# Substitutions in a Minibinder Directed at an Actinomycete Cupin

The target was a cupin from Actinomycetes.

Target sequence: MDANSLTTLARTLLEQAHEVSSGRAAHNLHGGRGRRLQQTVIALVRGEKLKEHENPGEATLQVIEGRVELAAGEDFVTLSAGEHAVIPQQRHSLHAQEDSVVLLSLVNNH

Starting binder sequence: QRRPWEELSQDEKQAAVKAAYERVAGGSLDEHLAALRELLEWVKDGADRYEAALAFNQRFGSSEFVELAN

In silico complex, binder last:
């Protein structure tokens, strides 16, 4: 049984995100073939967006560092470090208002 | 695919990425990676390339997809 430091991973991923033109970096925390639960840590440099997406199943977003805006349709919520939201099963986008790191958890029903 | 990626709407882009990974859904990891590499020859925008890789990662669950886009 291995443990991961989300704090250390977040710092590493933000450093990596600043080194690439896309302004983002990600790491699979949990998942793989034959597993329904998928957890990805994503770093976004301030101003970067994950464009409109639709998840295949239930999903949640947890902010490890920074501040993001989660938008779906006309609704939006701003989340800071330590905050959590259920991602609606509709098209949504994520906008980093500061250098940010988030944990995306989703259930892949395939 | 013949149309330049930049001419696609957001809906068309998302559909193209989904079609790419669903076409190989029954395949091996090597086939998944090959499909993503082929898609990334068409996708030129850095943010779009990353989002395509993330979609493959969410579908198939391997860090190797994210590494291709990083």
């Amino acid at each position: 049984m291995d443990a991961n430091s989300l704090t250390t991973l977040a710092r590493t991923l933000l450093e990596q995100a600043h080194e690439v033109s896309s302004g983002r970096a990600a790491h699979n925390l949990h998942g793989g073939r034959g597993r329904r639960l998928q957890q990805t840590v994503i770093a976004l440099v301030r101003g970067e967006k994950l464009k409109e997406h639709e998840n295949p199943g239930e999903a949640t977003l947890q902010v490890i560092e920074g501040r993001v805006e989660l938008a779906a349709g006309e609704d939006f919520v701003t989340l800071s470090a330590g905050e959590h939201a259920v991602i609606p099963q509709q098209r949504h986008s994520l906008h980093a208002q500061e250098d940010s790191v988030v944990l995306l958890s989703l259930v892949n029903n395939h | 695919q013949r149309r330049p990626w930049e001419e696609l709407s957001q809906d068309e882009k998302q559909a193209a990425v989904k079609a790419a990974y669903e076409r190989v859904a029954g395949g091996s990891l090597d086939e998944h990676l090959a499909a993503l590499r082929e898609l990334l020859e068409w996708v030129k925008d850095g943010a779009d390339r990353y989002e395509a890789a993330l979609a493959f990662n969410q579908r198939f669950g391997s860090s190797e997809f994210v590494e291709l886009a990083n």

All structures and binding outcomes described here were computed rather than measured experimentally.

## 1. G61A

The G61A variant's predicted engagement with the target fell sharply relative to the starting design, which remained the reference (the best design so far). Binder G61 lay in a loop, grazing target N28, G31, G32 and Q38. With alanine, the binder could not be placed reliably, suggesting that this loop depended on glycine's small size or backbone freedom.

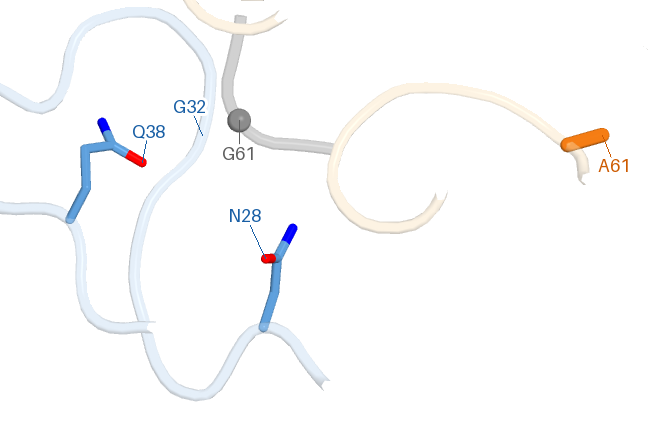
G61A overlaid on the reference pose, with the old residue in gray, the new side chain in orange and target N28, G32 and Q38 in blue. In every panel, a dashed line is a polar contact in that particular model; the discussion ignores those that don't recur across predictions.

## 2. L29I+G46N

Compared with the reference, L29I+G46N produced much looser predicted binding. Binder L29 in helix 2 had only brushed target R33, and binder G46 in helix 3 had brushed target S22. No dependable complex emerged, and these marginal contacts neither explained the loss nor singled out either substitution.

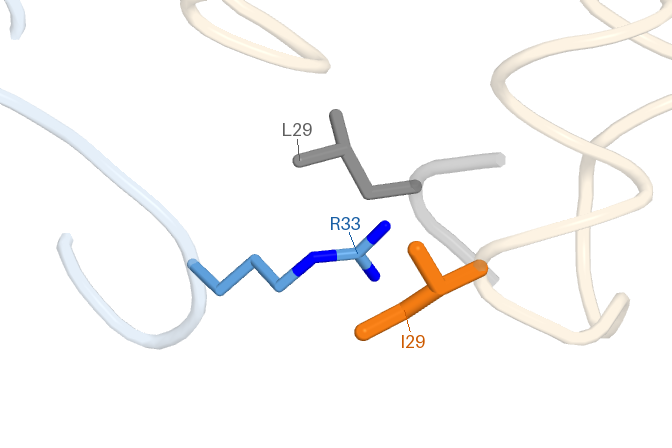
L29I overlaid on the reference pose beside target R33.

## 3. S62A+E67A

For binding to the target, S62A+E67A was predicted to be harmful. Binder loop residue S62 had hydrogen-bonded to target N28 through its backbone, while binder E67 in helix 4 had no persistent target partner. The variant's placement was uncertain. Since alanine could in principle make the same backbone bond, the contacts offered no clear cause.

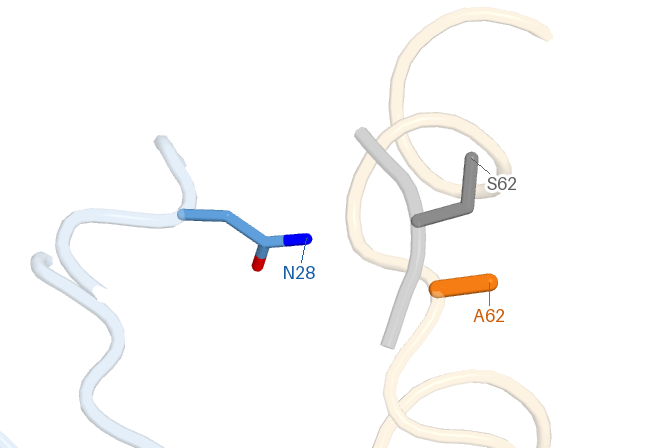
S62A superimposed on the reference pose near target N28.

## 4. H32E+N70I

With H32E+N70I, the binder was expected to hold the target far more loosely. Binder H32 in helix 2 had skimmed target R33, and the binder's terminal N70 had rested against target A25. An acid near arginine and a hydrophobic group near alanine were chemically plausible, but no reliable arrangement was obtained and the loss went unexplained.

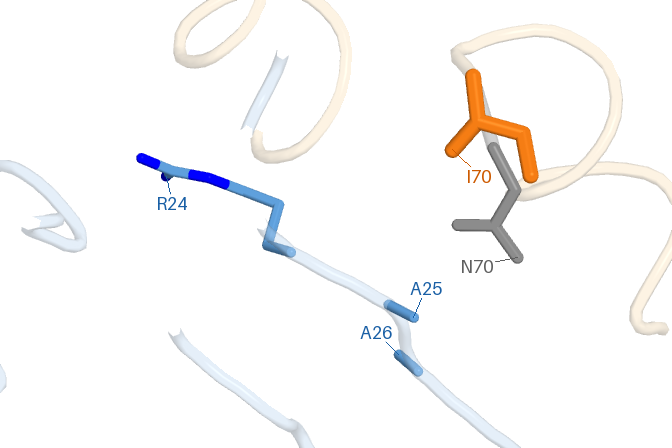
N70I overlaid on the reference pose with target R24, A25 and A26.

## 5. V66E

Predicted affinity for the V66E variant went down. Binder V66 in helix 4 had packed against target A26, whereas the glutamate variant had no well-defined position on the target. Placing a carboxylate against a methyl group probably cost hydration without supplying a compensating partner.

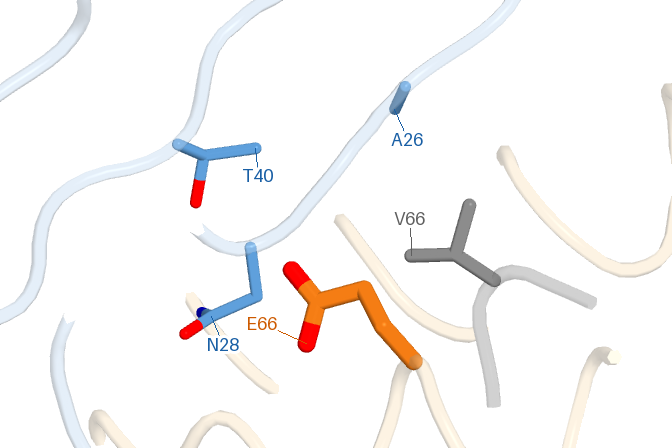
V66E with target A26, N28 and T40.

## 6. A47Y

The A47Y variant's modelled engagement with the target weakened. Binder A47 in helix 3 had made only glancing contact with target R24, and the variant could not be positioned with confidence. The much larger ring may have been difficult to accommodate, although no clash was established.

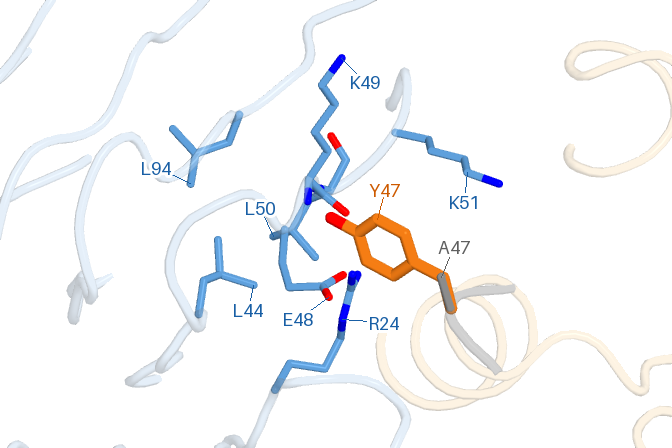
A47Y laid onto the reference pose, with target residues including R24, K49, L50 and K51.

## 7. Y50F

Relative to the reference, Y50F produced much tighter predicted binding. In helix 3, binder Y50 had packed against target R24, A25 and L50 and hydrogen-bonded to the backbone of target A26. Phenylalanine gave up that bond but kept the packing and extended it to target A26 and I42.

This largely nonpolar site apparently suited a plain ring, perhaps because the hydroxyl's bond had not repaid the cost of removing it from water. The variant became the reference.

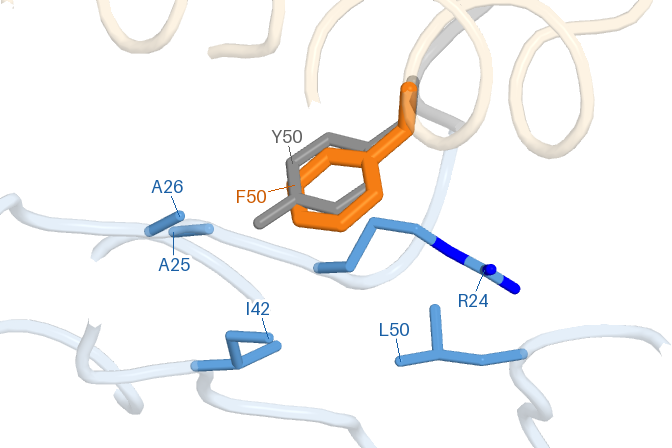
Y50F among target R24, A25, A26, I42 and L50.

## 8. L54V+Q58N

For predicted binding, L54V+Q58N was severely harmful. Both substitutions shortened side chains on helix 3. Binder V54 lost leucine's contact with target I42, while binder N58 still met target L106 but lacked the backbone hydrogen bond to target N108. Bonds from binder Q14 to the target E52 backbone and from binder N57 to target N28 also disappeared. Insufficient reach was a plausible cause, though the two effects could not be separated.

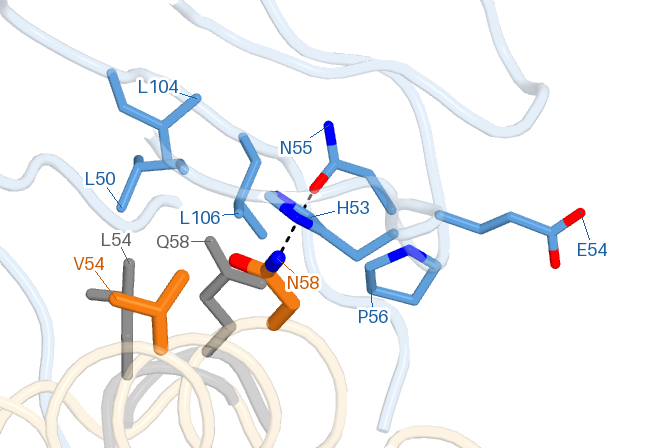
L54V+Q58N with target residues including L50, P56 and L106.

## 9. K13Y+R59P

The binder carrying K13Y+R59P was predicted to bind far more loosely. Binder K13 in helix 1 had lain near the like charge of target K51, and the backbone of binder R59 had hydrogen-bonded to target N108. The variant yielded no trustworthy complex. Proline may have distorted the end of helix 3 and outweighed any relief of repulsion, but the tyrosine could also have contributed.

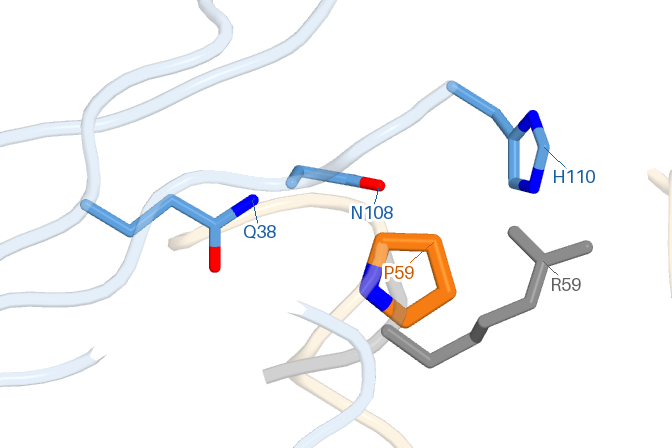
R59P near target Q38, N108 and H110.

## 10. Q14R+G46P

Predicted affinity for the Q14R+G46P variant went up. Binder R14 in helix 1 preserved glutamine's hydrogen bond to the target E52 backbone and lay against target R91, despite their shared positive charge. Binder P46 packed against target loop residues S21 and S22, where glycine had scarcely reached S22. The backbone of binder Q58 also gained a hydrogen bond to target Q38.

Added packing, or proline stiffening the start of helix 3, could have accounted for the gain. Neither substitution was isolated, and both were carried into the new reference.

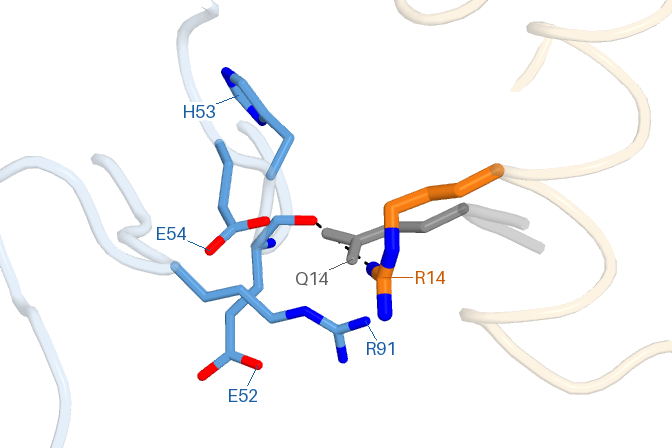
Q14R with target E52, H53, E54 and R91.

## 11. N57L

The N57L variant's computed engagement with the target diminished. Binder N57 in helix 3 had hydrogen-bonded to target T40. Leucine instead leaned on target N28, and the backbone bond from binder Q58 to target Q38 was lost. These polar strand residues seemed to favor a hydrogen-bonding partner over a hydrocarbon of similar size.

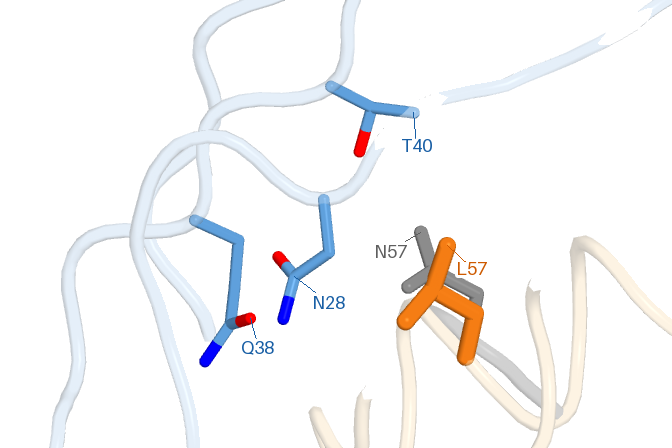
N57L beside target N28, Q38 and T40.

## 12. D48P

Compared with the reference, D48P produced roughly equivalent predicted binding. Binder D48, early in helix 3, had formed a salt bridge with target K51, whereas proline made no lasting contact. Either the bridge contributed little or proline's rigidity compensated for it. The reference kept D48.

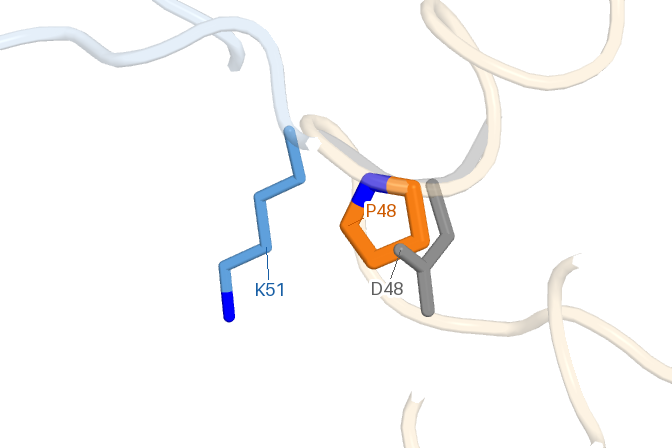
D48P near target K51.

## 13. V66F

For binding to the target, V66F was predicted to be beneficial. Binder F66 retained valine's contact with target A26 and also reached target T40. Together with the result for V66E, this suggested that helix 4 needed a nonpolar group broad enough to cover both strand residues. V66F was carried forward in the new reference.

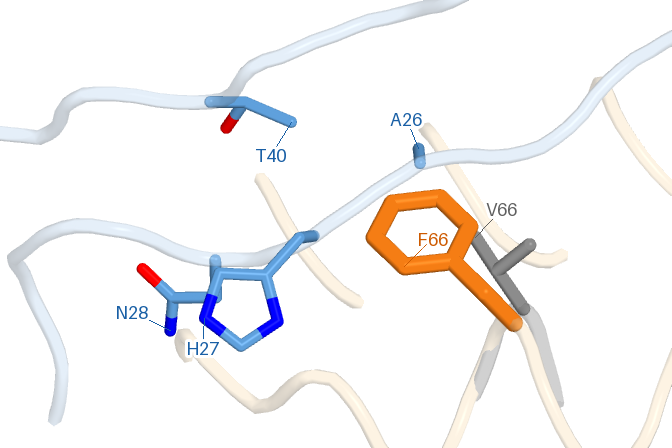
V66F with target A26, H27, N28 and T40.

## 14. P46T+E51S

With P46T+E51S, the binder was modelled as binding more loosely. Binder T46 touched target S22 but no longer S21. Binder E51 in helix 3 had packed against target L50 and hydrogen-bonded to target H53 and the target K51 backbone, and serine kept none of this.

Binder G61 also lost a backbone bond to target N28. New contacts from binder R14, N57 and Q58 to target R91, N28 and N55, respectively, apparently did not compensate, though each substitution's share remained unknown.

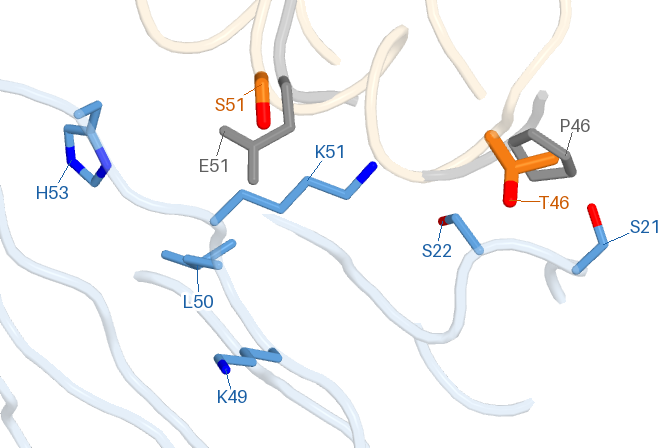
P46T+E51S with target S21, S22, K49, L50, K51 and H53.

## 15. L54S+R59L

Predicted affinity for the L54S+R59L variant dropped steeply. Binder S54 lost the packing against target I42, and binder L59 only grazed target N108 and H110, where arginine had rested on H110. Binder Q58, G61 and N70 lost contacts with target Q38, N28 and V20, respectively, although binder N57 gained a bond to target N28 and binder F60 engaged target G32 and R33. The result echoed L54V+Q58N, implicating binder L54 without isolating it.

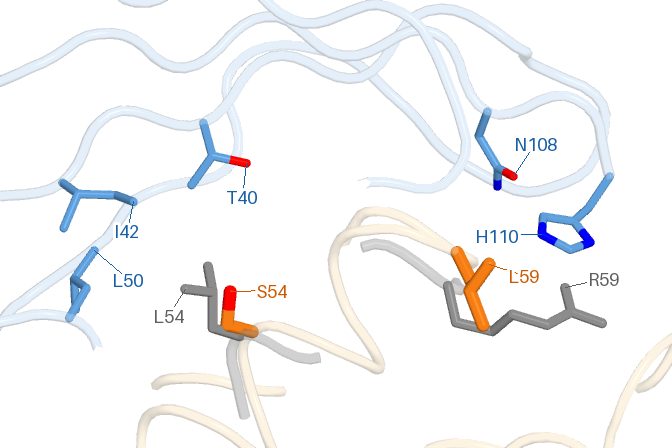
L54S+R59L with target T40, I42, L50, N108 and H110.

## 16. D11E+G61S

The D11E+G61S variant's predicted engagement with the target declined. Binder E11 in helix 1 maintained aspartate's salt bridge with target R91. Binder S61 hydrogen-bonded to target N28, as the glycine backbone had, and pressed against target G31 and Q38. Binder N57 and Q58 gained bonds to target N28 and N55, but binder R59 left target H110 and binder S63 lost its bond to target H27.

As with G61A, adding a side chain may have disturbed the loop, although an effect of D11E could not be excluded.

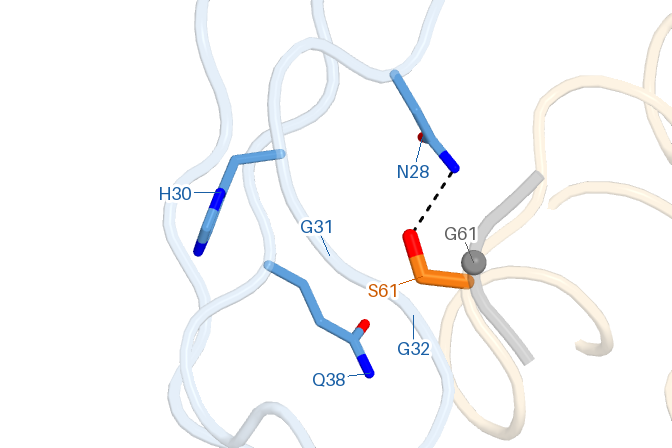
G61S among target N28, H30, G31, G32 and Q38.

## 17. F50M+R59L

Against the reference, F50M+R59L produced looser computed binding. Binder M50 kept contact with target R24 and A25 but lost A26, I42 and L50. Binder L59 exchanged arginine's packing against target H110 for a backbone bond to target N108. Binder Q58 and G61 lost their backbone bonds to target Q38 and N28, while binder E51, N57 and F60 gained polar contacts. Methionine probably filled the ring's site poorly, but R59L may have shared responsibility.

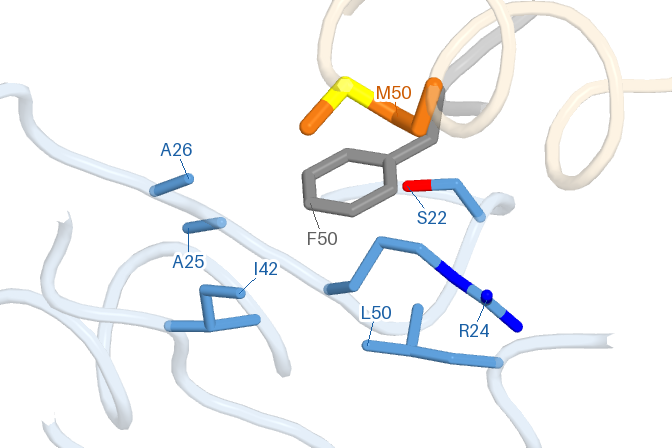
F50M with target S22, R24, A25, A26, I42 and L50.

## 18. F66L

For predicted binding, F66L was harmful. Binder L66 still met target A26 but touched target H27 in place of T40. Added packing of binder R14 and N57 against target R91 and N28 did not appear to make up the difference. Like valine, leucine missed target T40, suggesting that the ring's reach mattered beyond hydrophobicity alone.

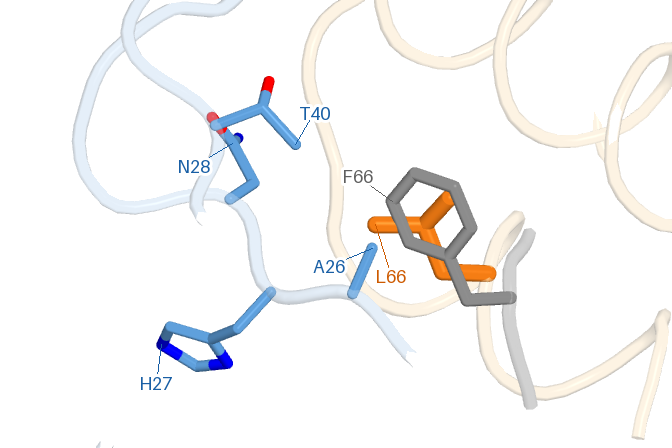
F66L beside target A26, H27, N28 and T40.

## 19. Q10E

The binder carrying Q10E was expected to bind about as tightly as the reference. Binder Q10 in helix 1 had only skirted target K51, whereas glutamate packed against it and formed a salt bridge. As with D48P, pairing with this lysine seemed to matter little, possibly because water competed for both charges. Q10E was not retained.

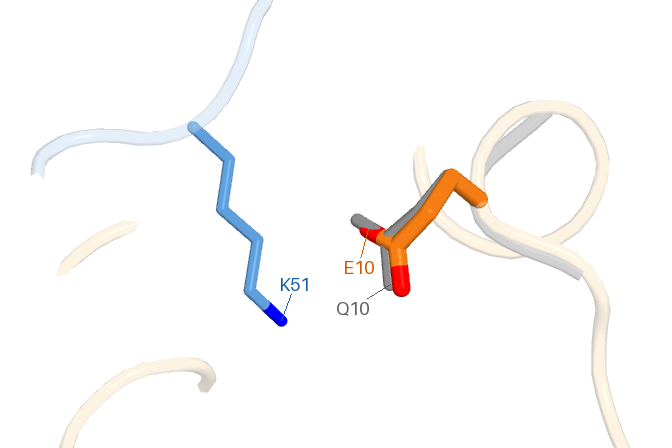
Q10E near target K51.

## The final design and the target's preferences

The best design overall carried Q14R+G46P+Y50F+V66F, and its predicted binding was far stronger than that of the starting design, with a confidently modelled interface.

Final binder sequence: QRRPWEELSQDEKRAAVKAAYERVAGGSLDEHLAALRELLEWVKDPADRFEAALAFNQRFGSSEFFELAN

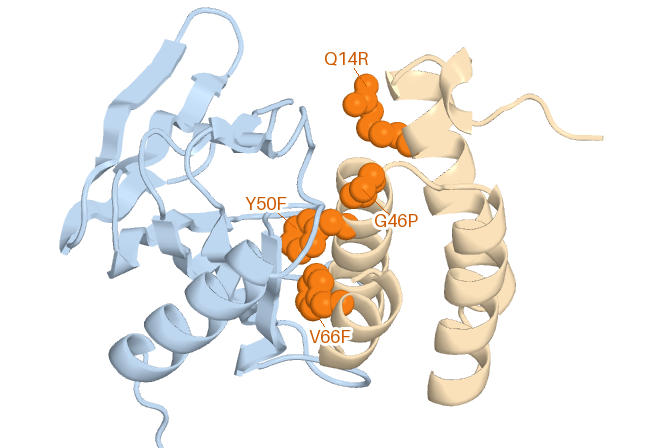
The whole final complex, with the target in pale blue, the binder in pale orange and the side chains that differ from the start as orange spheres.

The predictions most clearly favored phenylalanine against the target's strands. At binder position 50 it covered target R24, A25, A26, I42 and L50 and fared far better than tyrosine. At binder position 66 it spanned target A26 and T40, outperforming valine and leucine, while glutamate there was unfavorable. Binder position 57 instead favored a polar side chain, with asparagine hydrogen-bonding to target T40, and binder position 61 favored glycine beside target N28.

Paired substitutions gave less certain support to binder L54 against target I42, and to the long polar side chains of binder E51 and Q58, which reached target H53 and L106, respectively. Binder R14 near target E52 and binder P46 against target S21 and S22 were favored together.

The predictions argued against shortening the contact residues of helix 3, making binder position 57 hydrophobic or adding a side chain at binder position 61. Replacing binder R59 also fared poorly, though always alongside another substitution. Salt bridges to target K51 made little difference, so the computed preference was for close aromatic packing, supported by well-placed hydrogen bonds and a glycine in the loop after helix 3.